Side-chain substitutions in a minibinder for a NUDIX hydrolase

The target is a NUDIX hydrolase, from a family of enzymes that typically cleave nucleoside diphosphate derivatives.

Target sequence: MKKAITLTVDPIIVTDEGKVVLIKRAFDPYKDCWALPGGMVEYGETVEEAVRREAKEETGLDVEIERLVGVYSDPGRDPRGHFVSVSFLCRPVGGEFRRSGETKEVKAFSKEELKSIKLAFDHERILKDAGFIE

Starting design, a helical minibinder of 92 residues: SYEAPEELLSSLKATVDTYMANIGKNKDKELQAVLEKVRLTHRKMFKVFMKTDIADPAIYKKYMDLLKKLLPLFKEVEKVAKKLGVDTGVNQ

The predicted pose of the binder on its target:
Amino acid sequence: MKKAITLTVDPIIVTDEGKVVLIKRAFDPYKDCWALPGGMVEYGETVEEAVRREAKEETGLDVEIERLVGVYSDPGRDPRGHFVSVSFLCRPVGGEFRRSGETKEVKAFSKEELKSIKLAFDHERILKDAGFIE
Amino acid sequence: SYEAPEELLSSLKATVDTYMANIGKNKDKELQAVLEKVRLTHRKMFKVFMKTDIADPAIYKKYMDLLKKLLPLFKEVEKVAKKLGVDTGVNQ
């Protein structure tokens, strides 16, 4: 078996009310923390295609990408392996808000509400870079 | 087994990527249908590993059930590809 670097994406989905969509982790690492709805980039997709697919699969929302926020590549950012994330700021343009079968809770948070929750991995830094956390 | 779930996922991903690189654009409907099942099953395994607790026995069972589904799908890809005379790029 081979160890590999896995490319992932994390859509930062901001509702018309200015709230950020997050999912609640039910297990370790980061049990009870909130995380961006993301997943793996698959062979043959662009990172933009993966962001739209993951937003749809994880939240039910169709999104448009507004801008690249950054690339998050610390080898230790995920204790389970070497994952690189490409994060995009996104806006809903359709679909129906729903959770995926693997996640227990999906919720949108205002900037004020973000101050009172725990974020998983390096997602606090991602949201700071996107302008949602000071 | 629990024994290197990250390494297992990476190895499975390497196989899936090789299929997509070599036969992902093939127009045969049967081949495309089985490739889609492979992609979706592997994606679900990745999500189970990343978004649930693999140490929970019920979740471990779900992960292993997906693996038991995925491995025969690899064999089905090889069978269909052989019928079509196309090389998958995977050494099975």

The site spans the target's N-terminal segment, strand residues such as Thr6 and Phe83, loops bearing Phe27, Met40, Glu42, Tyr43 and Arg80, and a helix presenting Glu54, Glu57 and Glu58. All structures and all effects of sequence changes described here are computed, not measured. Each variant carries one substitution in the incumbent, the best binder design so far, and is compared with it.

1. Problem: Is weaker binding predicted on changing lysine 51 to asparagine? Solution: No, comparable binding is expected, and the incumbent stays. In the binder's second helix, Lys51 forms a salt bridge with target Glu58 and a hydrogen bond to the backbone of Gly38. The shorter, neutral asparagine loses both and only grazes target Arg25, Phe27 and Arg80, so those bonds appear dispensable.

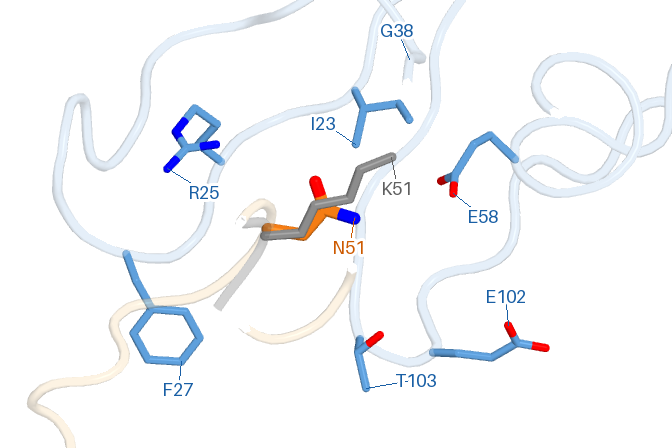
Lysine 51 to asparagine, with the old side chain gray, the new one orange, and target residues, including Arg25, Phe27, Gly38 and Glu58, blue. Throughout, dashed lines are the polar contacts of just the one model drawn; the text follows the consensus of the predictions, so the two can differ.

2. Problem: How does alanine 21 to serine stack up against the incumbent? Solution: Roughly level in predicted binding, so alanine remains. Both small side chains rest against target Tyr43 from the binder's first helix, and the added hydroxyl finds no new partner.

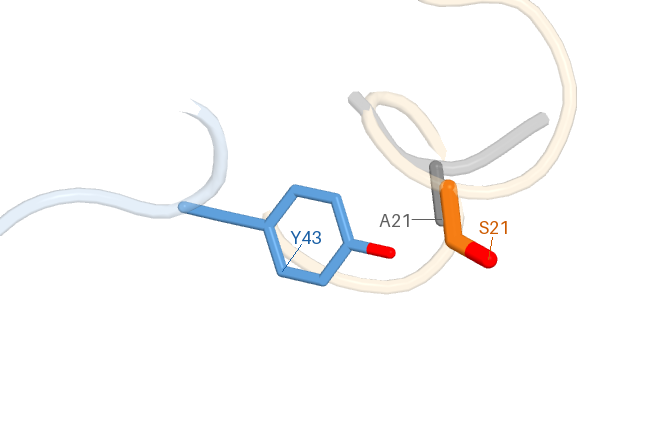
Alanine 21 to serine, beside target Tyr43.

3. Problem: Could you tell me whether lysine 13 to tyrosine improves predicted affinity? Solution: No, predicted affinity drops sharply, and lysine stays. Lys13, in the first helix, lies against target Met40. The tyrosine variant cannot be placed on the target with confidence, so its contacts are unknown. A rigid ring may fit poorly where a slender, flexible chain can adapt.

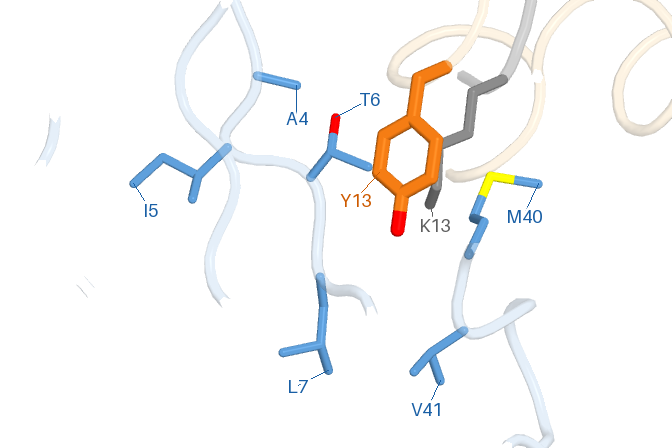
Lysine 13 to tyrosine, with target residues including Ile5, Thr6 and Met40.

4. Problem: Any computed binding penalty from lysine 51 to arginine? Solution: None is predicted, and no bonus either, so the incumbent stands. Arginine preserves the positive charge, the salt bridge to target Glu58 and the hydrogen bond to Gly38, and it also reaches Ile23. Meanwhile, binder Asp53 comes near the like charge of target Asp28. Taken with the asparagine result, this suggests a tolerant position.

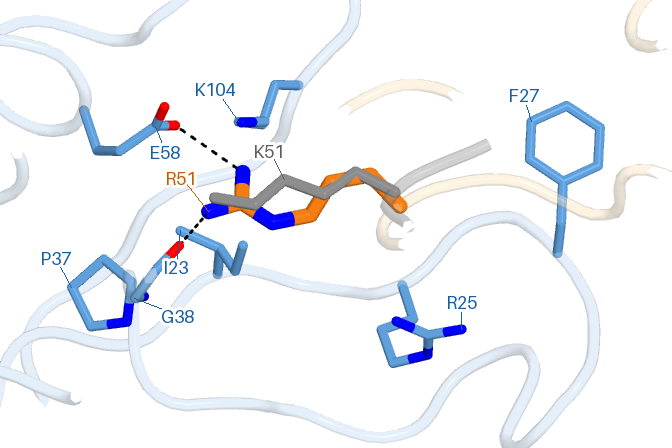
Lysine 51 to arginine, with target residues including Ile23, Gly38 and Glu58.

5. Problem: What does aspartate 17 to alanine do to modelled affinity? Solution: It lowers modelled affinity and is set aside. Asp17 sits in the first helix against target Tyr43, and with alanine there is no dependable model of the complex. A methyl group may be too short to support the ring, although the lost charge could matter too.

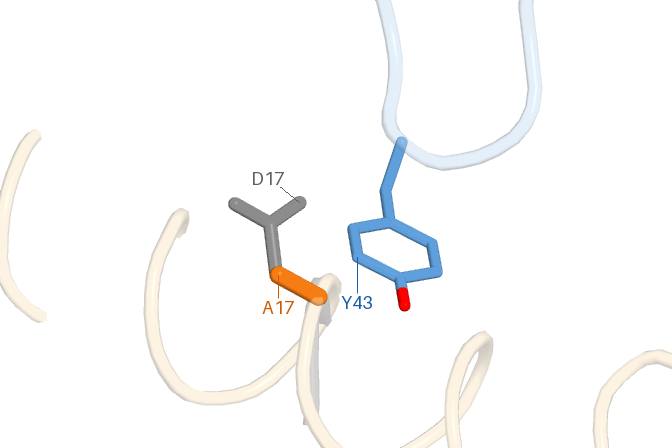
Aspartate 17 to alanine, beside target Tyr43.

6. Problem: Is the aspartate 53 to phenylalanine variant predicted to bind less well than the incumbent? Solution: Yes, much weaker binding is predicted, and aspartate stays. Asp53, in the loop after the binder's second helix, contacts target Phe27. Pairing aromatic rings can be favorable, but this variant has no reliable bound arrangement. The loop may need a small or polar residue here.

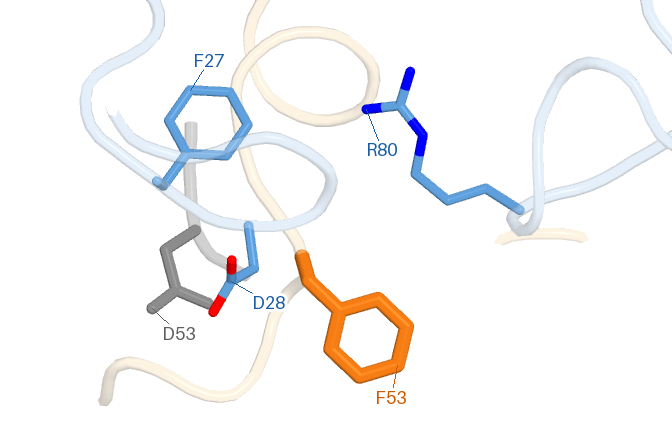
Aspartate 53 to phenylalanine, with the variant laid onto the earlier design's pose near target Phe27, Asp28 and Arg80.

7. Problem: How does glutamate 7 to methionine compare with the incumbent on computed binding? Solution: It is predicted to come out ahead, and it becomes the incumbent. Glu7, early in the first helix, touches target Met1, whereas methionine lies against both Met1 and Lys3. Binder Tyr2 also gains contact with target Pro29 and Arg80, and binder Glu3 with target Lys3. A flexible, nonpolar chain plausibly suits the target's methionine and the hydrocarbon stem of its lysine, helping this end of the helix settle.

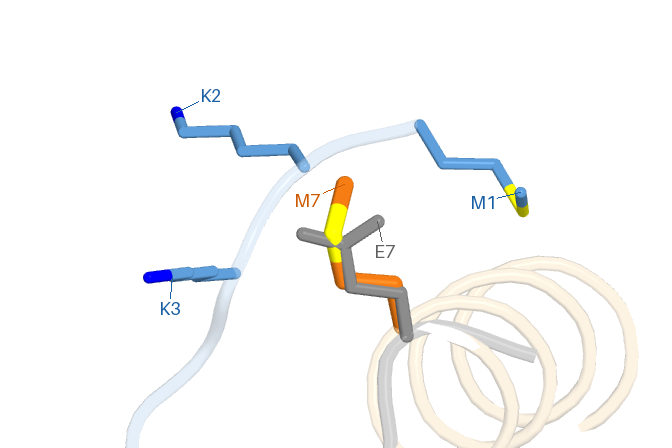
Glutamate 7 to methionine, with target Met1, Lys2 and Lys3.

8. Problem: Does lysine 47 to tyrosine improve predicted affinity for the target? Solution: No, computed affinity drops, and lysine is kept. From the second helix, Lys47 forms salt bridges with target Glu54, Glu57 and Glu58. Tyrosine merely brushes Glu58, while binder Arg43 loses packing against target Glu42 and Arg53, and binder Thr52 against target Glu102. The likely cost is removing a positive charge from an acidic cluster.

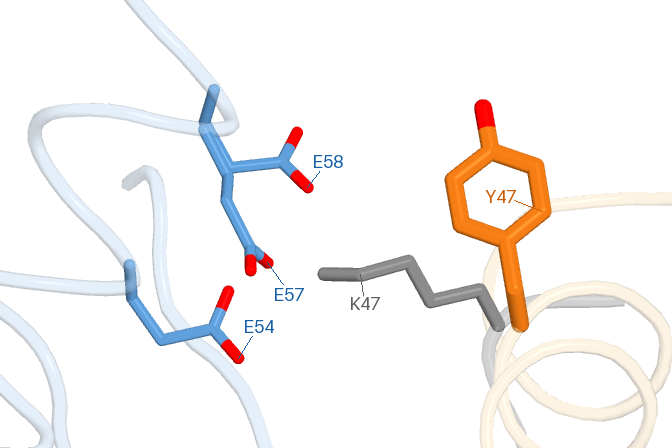
Lysine 47 to tyrosine, with target Glu54, Glu57 and Glu58.

9. Problem: Is a binding penalty expected from tyrosine 2 to glutamate? Solution: Yes, a penalty is predicted, so tyrosine remains. At the start of the first helix, Tyr2 leans on target Pro29 and Arg80. Glutamate makes no lasting contact with the target, even though its charge complements arginine. The broad surface of the ring seems to be what counts.

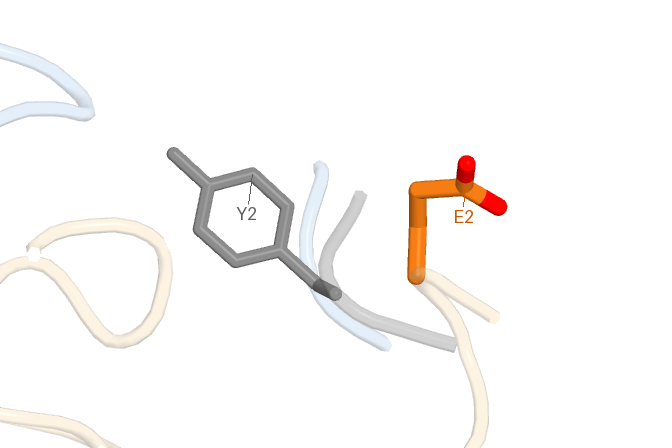
Tyrosine 2 to glutamate, with the old binder laid onto the new pose and no target residue close enough to draw.

10. Problem: What does phenylalanine 49 to aspartate do to predicted affinity? Solution: It lowers predicted affinity greatly and is dropped. Phe49, in the second helix, lies against target Arg80, while the aspartate variant yields no trustworthy placement. As at position 2, an acid apparently cannot replace an aromatic ring beside this arginine. Aspartate also tends to destabilize helices, which may add to the loss.

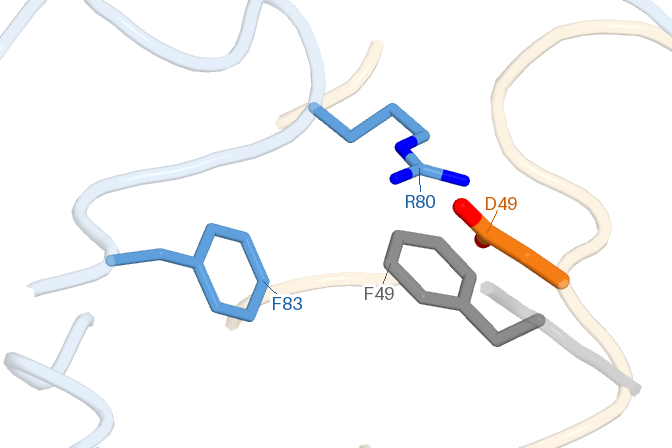
Phenylalanine 49 to aspartate, with the variant laid onto the earlier design's pose near target Arg80 and Phe83.

11. Problem: Is arginine 39 to isoleucine expected to weaken binding? Solution: Yes, far weaker binding is predicted, and arginine stays. Arg39 reaches from the second helix to form a salt bridge with target Glu42, which the short, uncharged isoleucine scarcely meets. Packing is also lost between binder Leu8, Arg43 and Thr52 and target Met1, Arg53 and Glu102, respectively. The charge pair may therefore help align the wider interface.

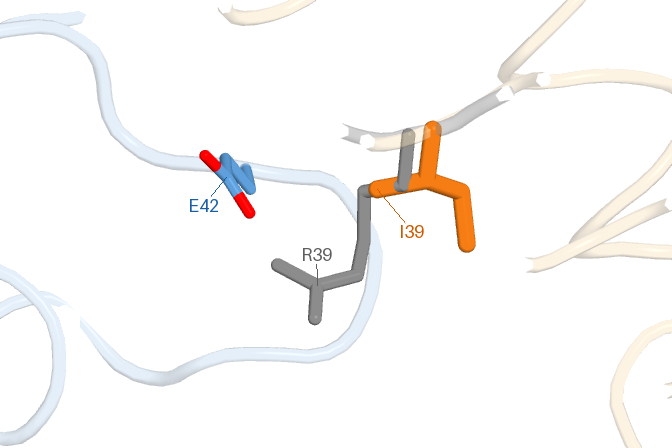
Arginine 39 to isoleucine, beside target Glu42.

12. Problem: How does threonine 52 to glycine stack up against the incumbent? Solution: Ahead in predicted binding, and it is carried forward. Loop residue Thr52 rests on target Phe27 and Glu102, whereas glycine only skims Phe27, Asp28 and Arg80. Ile59, in the binder's third helix, now meets target Phe27, and binder Asp53 meets target Asp28 despite their like charges. Binder Lys51 gives up its hydrogen bond to target Gly38. Removing the side chain may let the loop refit around Phe27.

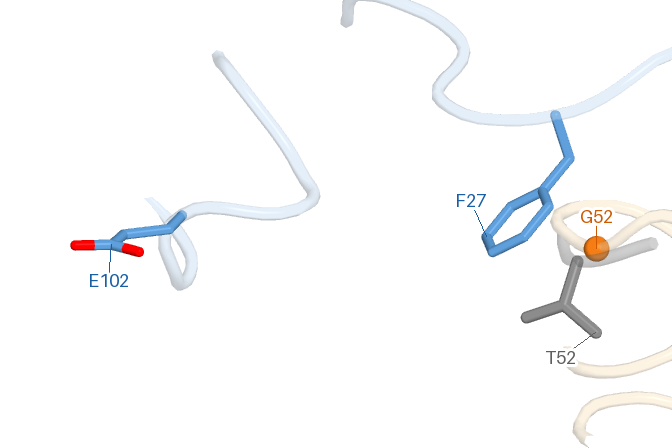
Threonine 52 to glycine, with target Phe27 and Glu102.

13. Problem: Could you say whether serine 10 to glutamine improves computed affinity? Solution: No, predicted affinity is steady, and serine remains. Ser10, in the first helix, hardly reaches target Ala4. The longer glutamine packs against it and forms a hydrogen bond to target Thr6. These contacts bring no evident gain, perhaps because the polar groups must give up bonds to water.

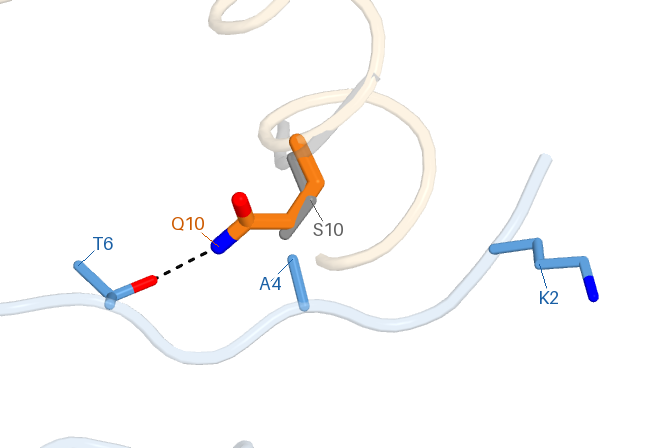
Serine 10 to glutamine, with target Lys2, Ala4 and Thr6.

14. Problem: Any modelled binding penalty from glutamate 6 to leucine? Solution: None; the prediction is a bonus, and this variant becomes the incumbent. Glu6, in the first helix, makes only glancing contact with target Ala4, Arg80 and Gly81. Leucine settles against target Phe83, and binder Met7 extends to target Lys2, although binder Phe46 loses touch with target Gly39. Covering the aromatic ring with a nonpolar side chain probably explains the gain.

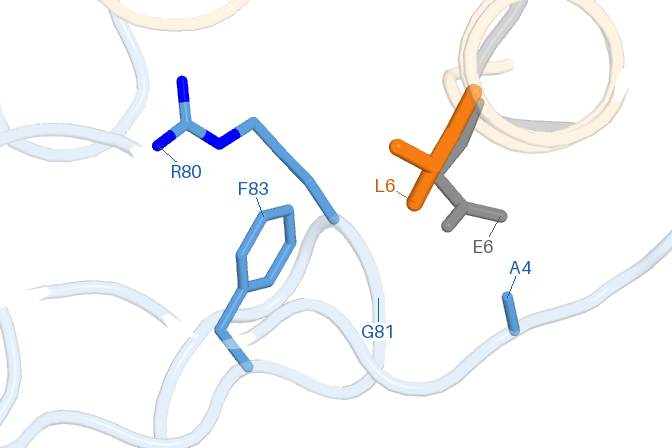
Glutamate 6 to leucine, with target Ala4, Arg80, Gly81 and Phe83.

15. Problem: What is glycine 52 to valine expected to do to affinity? Solution: It lowers modelled affinity steeply, so glycine stays. Valine presses on target Phe27 and Glu102 as threonine does, and earlier contacts return, including the salt bridge from binder Lys62 to target Glu102. However, binder Ile59 leaves target Phe27, and binder Asp53 no longer packs against target Asp28. Threonine and valine both branch next to the backbone, and both may block the loop arrangement that glycine allows.

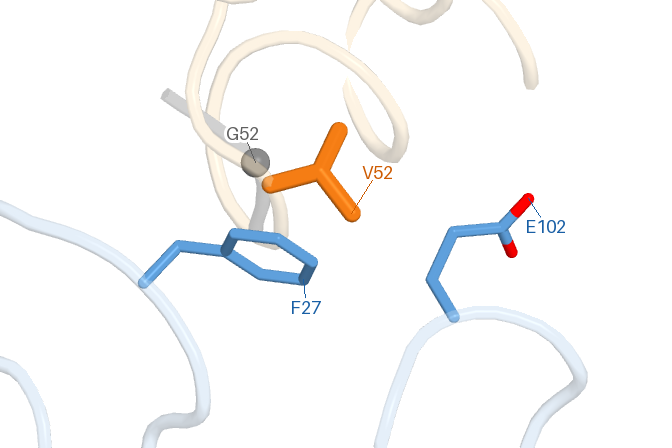
Glycine 52 to valine, with target Phe27 and Glu102.

16. Problem: Is the lysine 13 to arginine variant predicted to bind less well? Solution: No, comparable binding is expected, and lysine is retained. Arginine keeps the contact with target Met40 and adds hydrogen bonds to Thr6 and the backbone of Ile5. Set beside the tyrosine result, this suggests that a long, flexible, positive side chain suffices, with little to gain from further bonds.

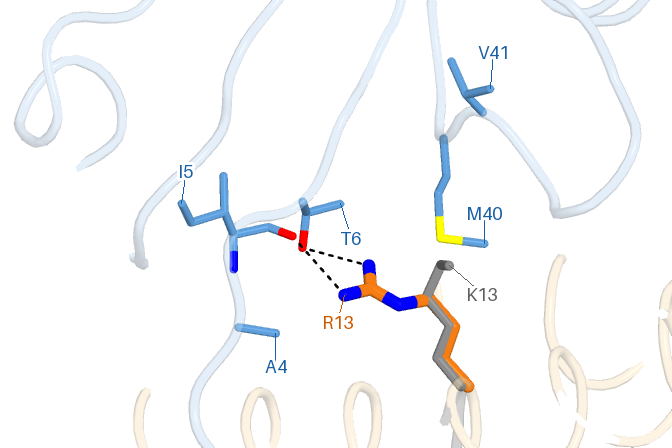
Lysine 13 to arginine, with target residues including Ile5, Thr6 and Met40.

17. Problem: How does methionine 50 to tryptophan compare with the incumbent? Solution: Roughly level in predicted binding, so methionine stays. Met50, in the second helix, lies against target Arg80 and Phe83, while tryptophan lies against Thr8 and Phe83. Both use their backbone to form hydrogen bonds with target Arg25 and Arg80. Keeping those bonds and the Phe83 contact may be why the extra bulk matters little.

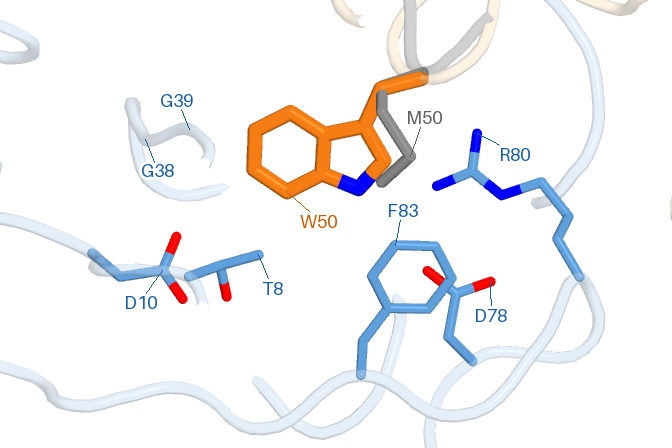
Methionine 50 to tryptophan, with target residues including Thr8, Arg80 and Phe83.

The best design overall combines glutamate 7 to methionine, threonine 52 to glycine and glutamate 6 to leucine. It is predicted to bind far better than the start, and its interface is modelled with confidence.

Final sequence: SYEAPLMLLSSLKATVDTYMANIGKNKDKELQAVLEKVRLTHRKMFKVFMKGDIADPAIYKKYMDLLKKLLPLFKEVEKVAKKLGVDTGVNQ

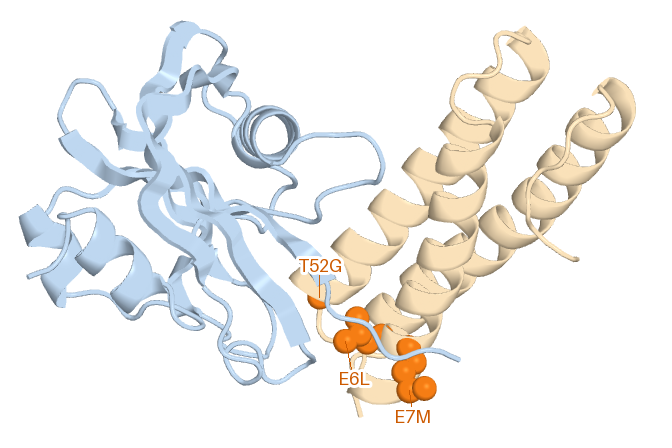
The whole final complex, with the target pale blue, the binder pale orange, and the side chains that differ from the start as orange spheres.

Along the binder's first helix, the predictions favor nonpolar side chains at positions 6 and 7, facing target Phe83 and the target's N-terminus, and an aromatic ring at position 2 against Pro29 and Arg80. They favor lysine or arginine at 13, beside target Met40, and aspartate over alanine at 17, beside Tyr43.

In the second helix, they favor positive charges at 39 and 47, opposite target Glu42 and the cluster of Glu54, Glu57 and Glu58, with phenylalanine at 49 against Arg80. In the following loop, near target Phe27, they favor glycine at 52 and aspartate over phenylalanine at 53.

Binder positions 10, 21, 50 and 51 tolerate the alternatives tried, and added hydrogen bonds bring no clear predicted benefit. The predictions argue against acids in place of the rings beside target Arg80, uncharged residues at binder positions 39 and 47, aromatic bulk at 13 or 53, and a branched side chain at 52.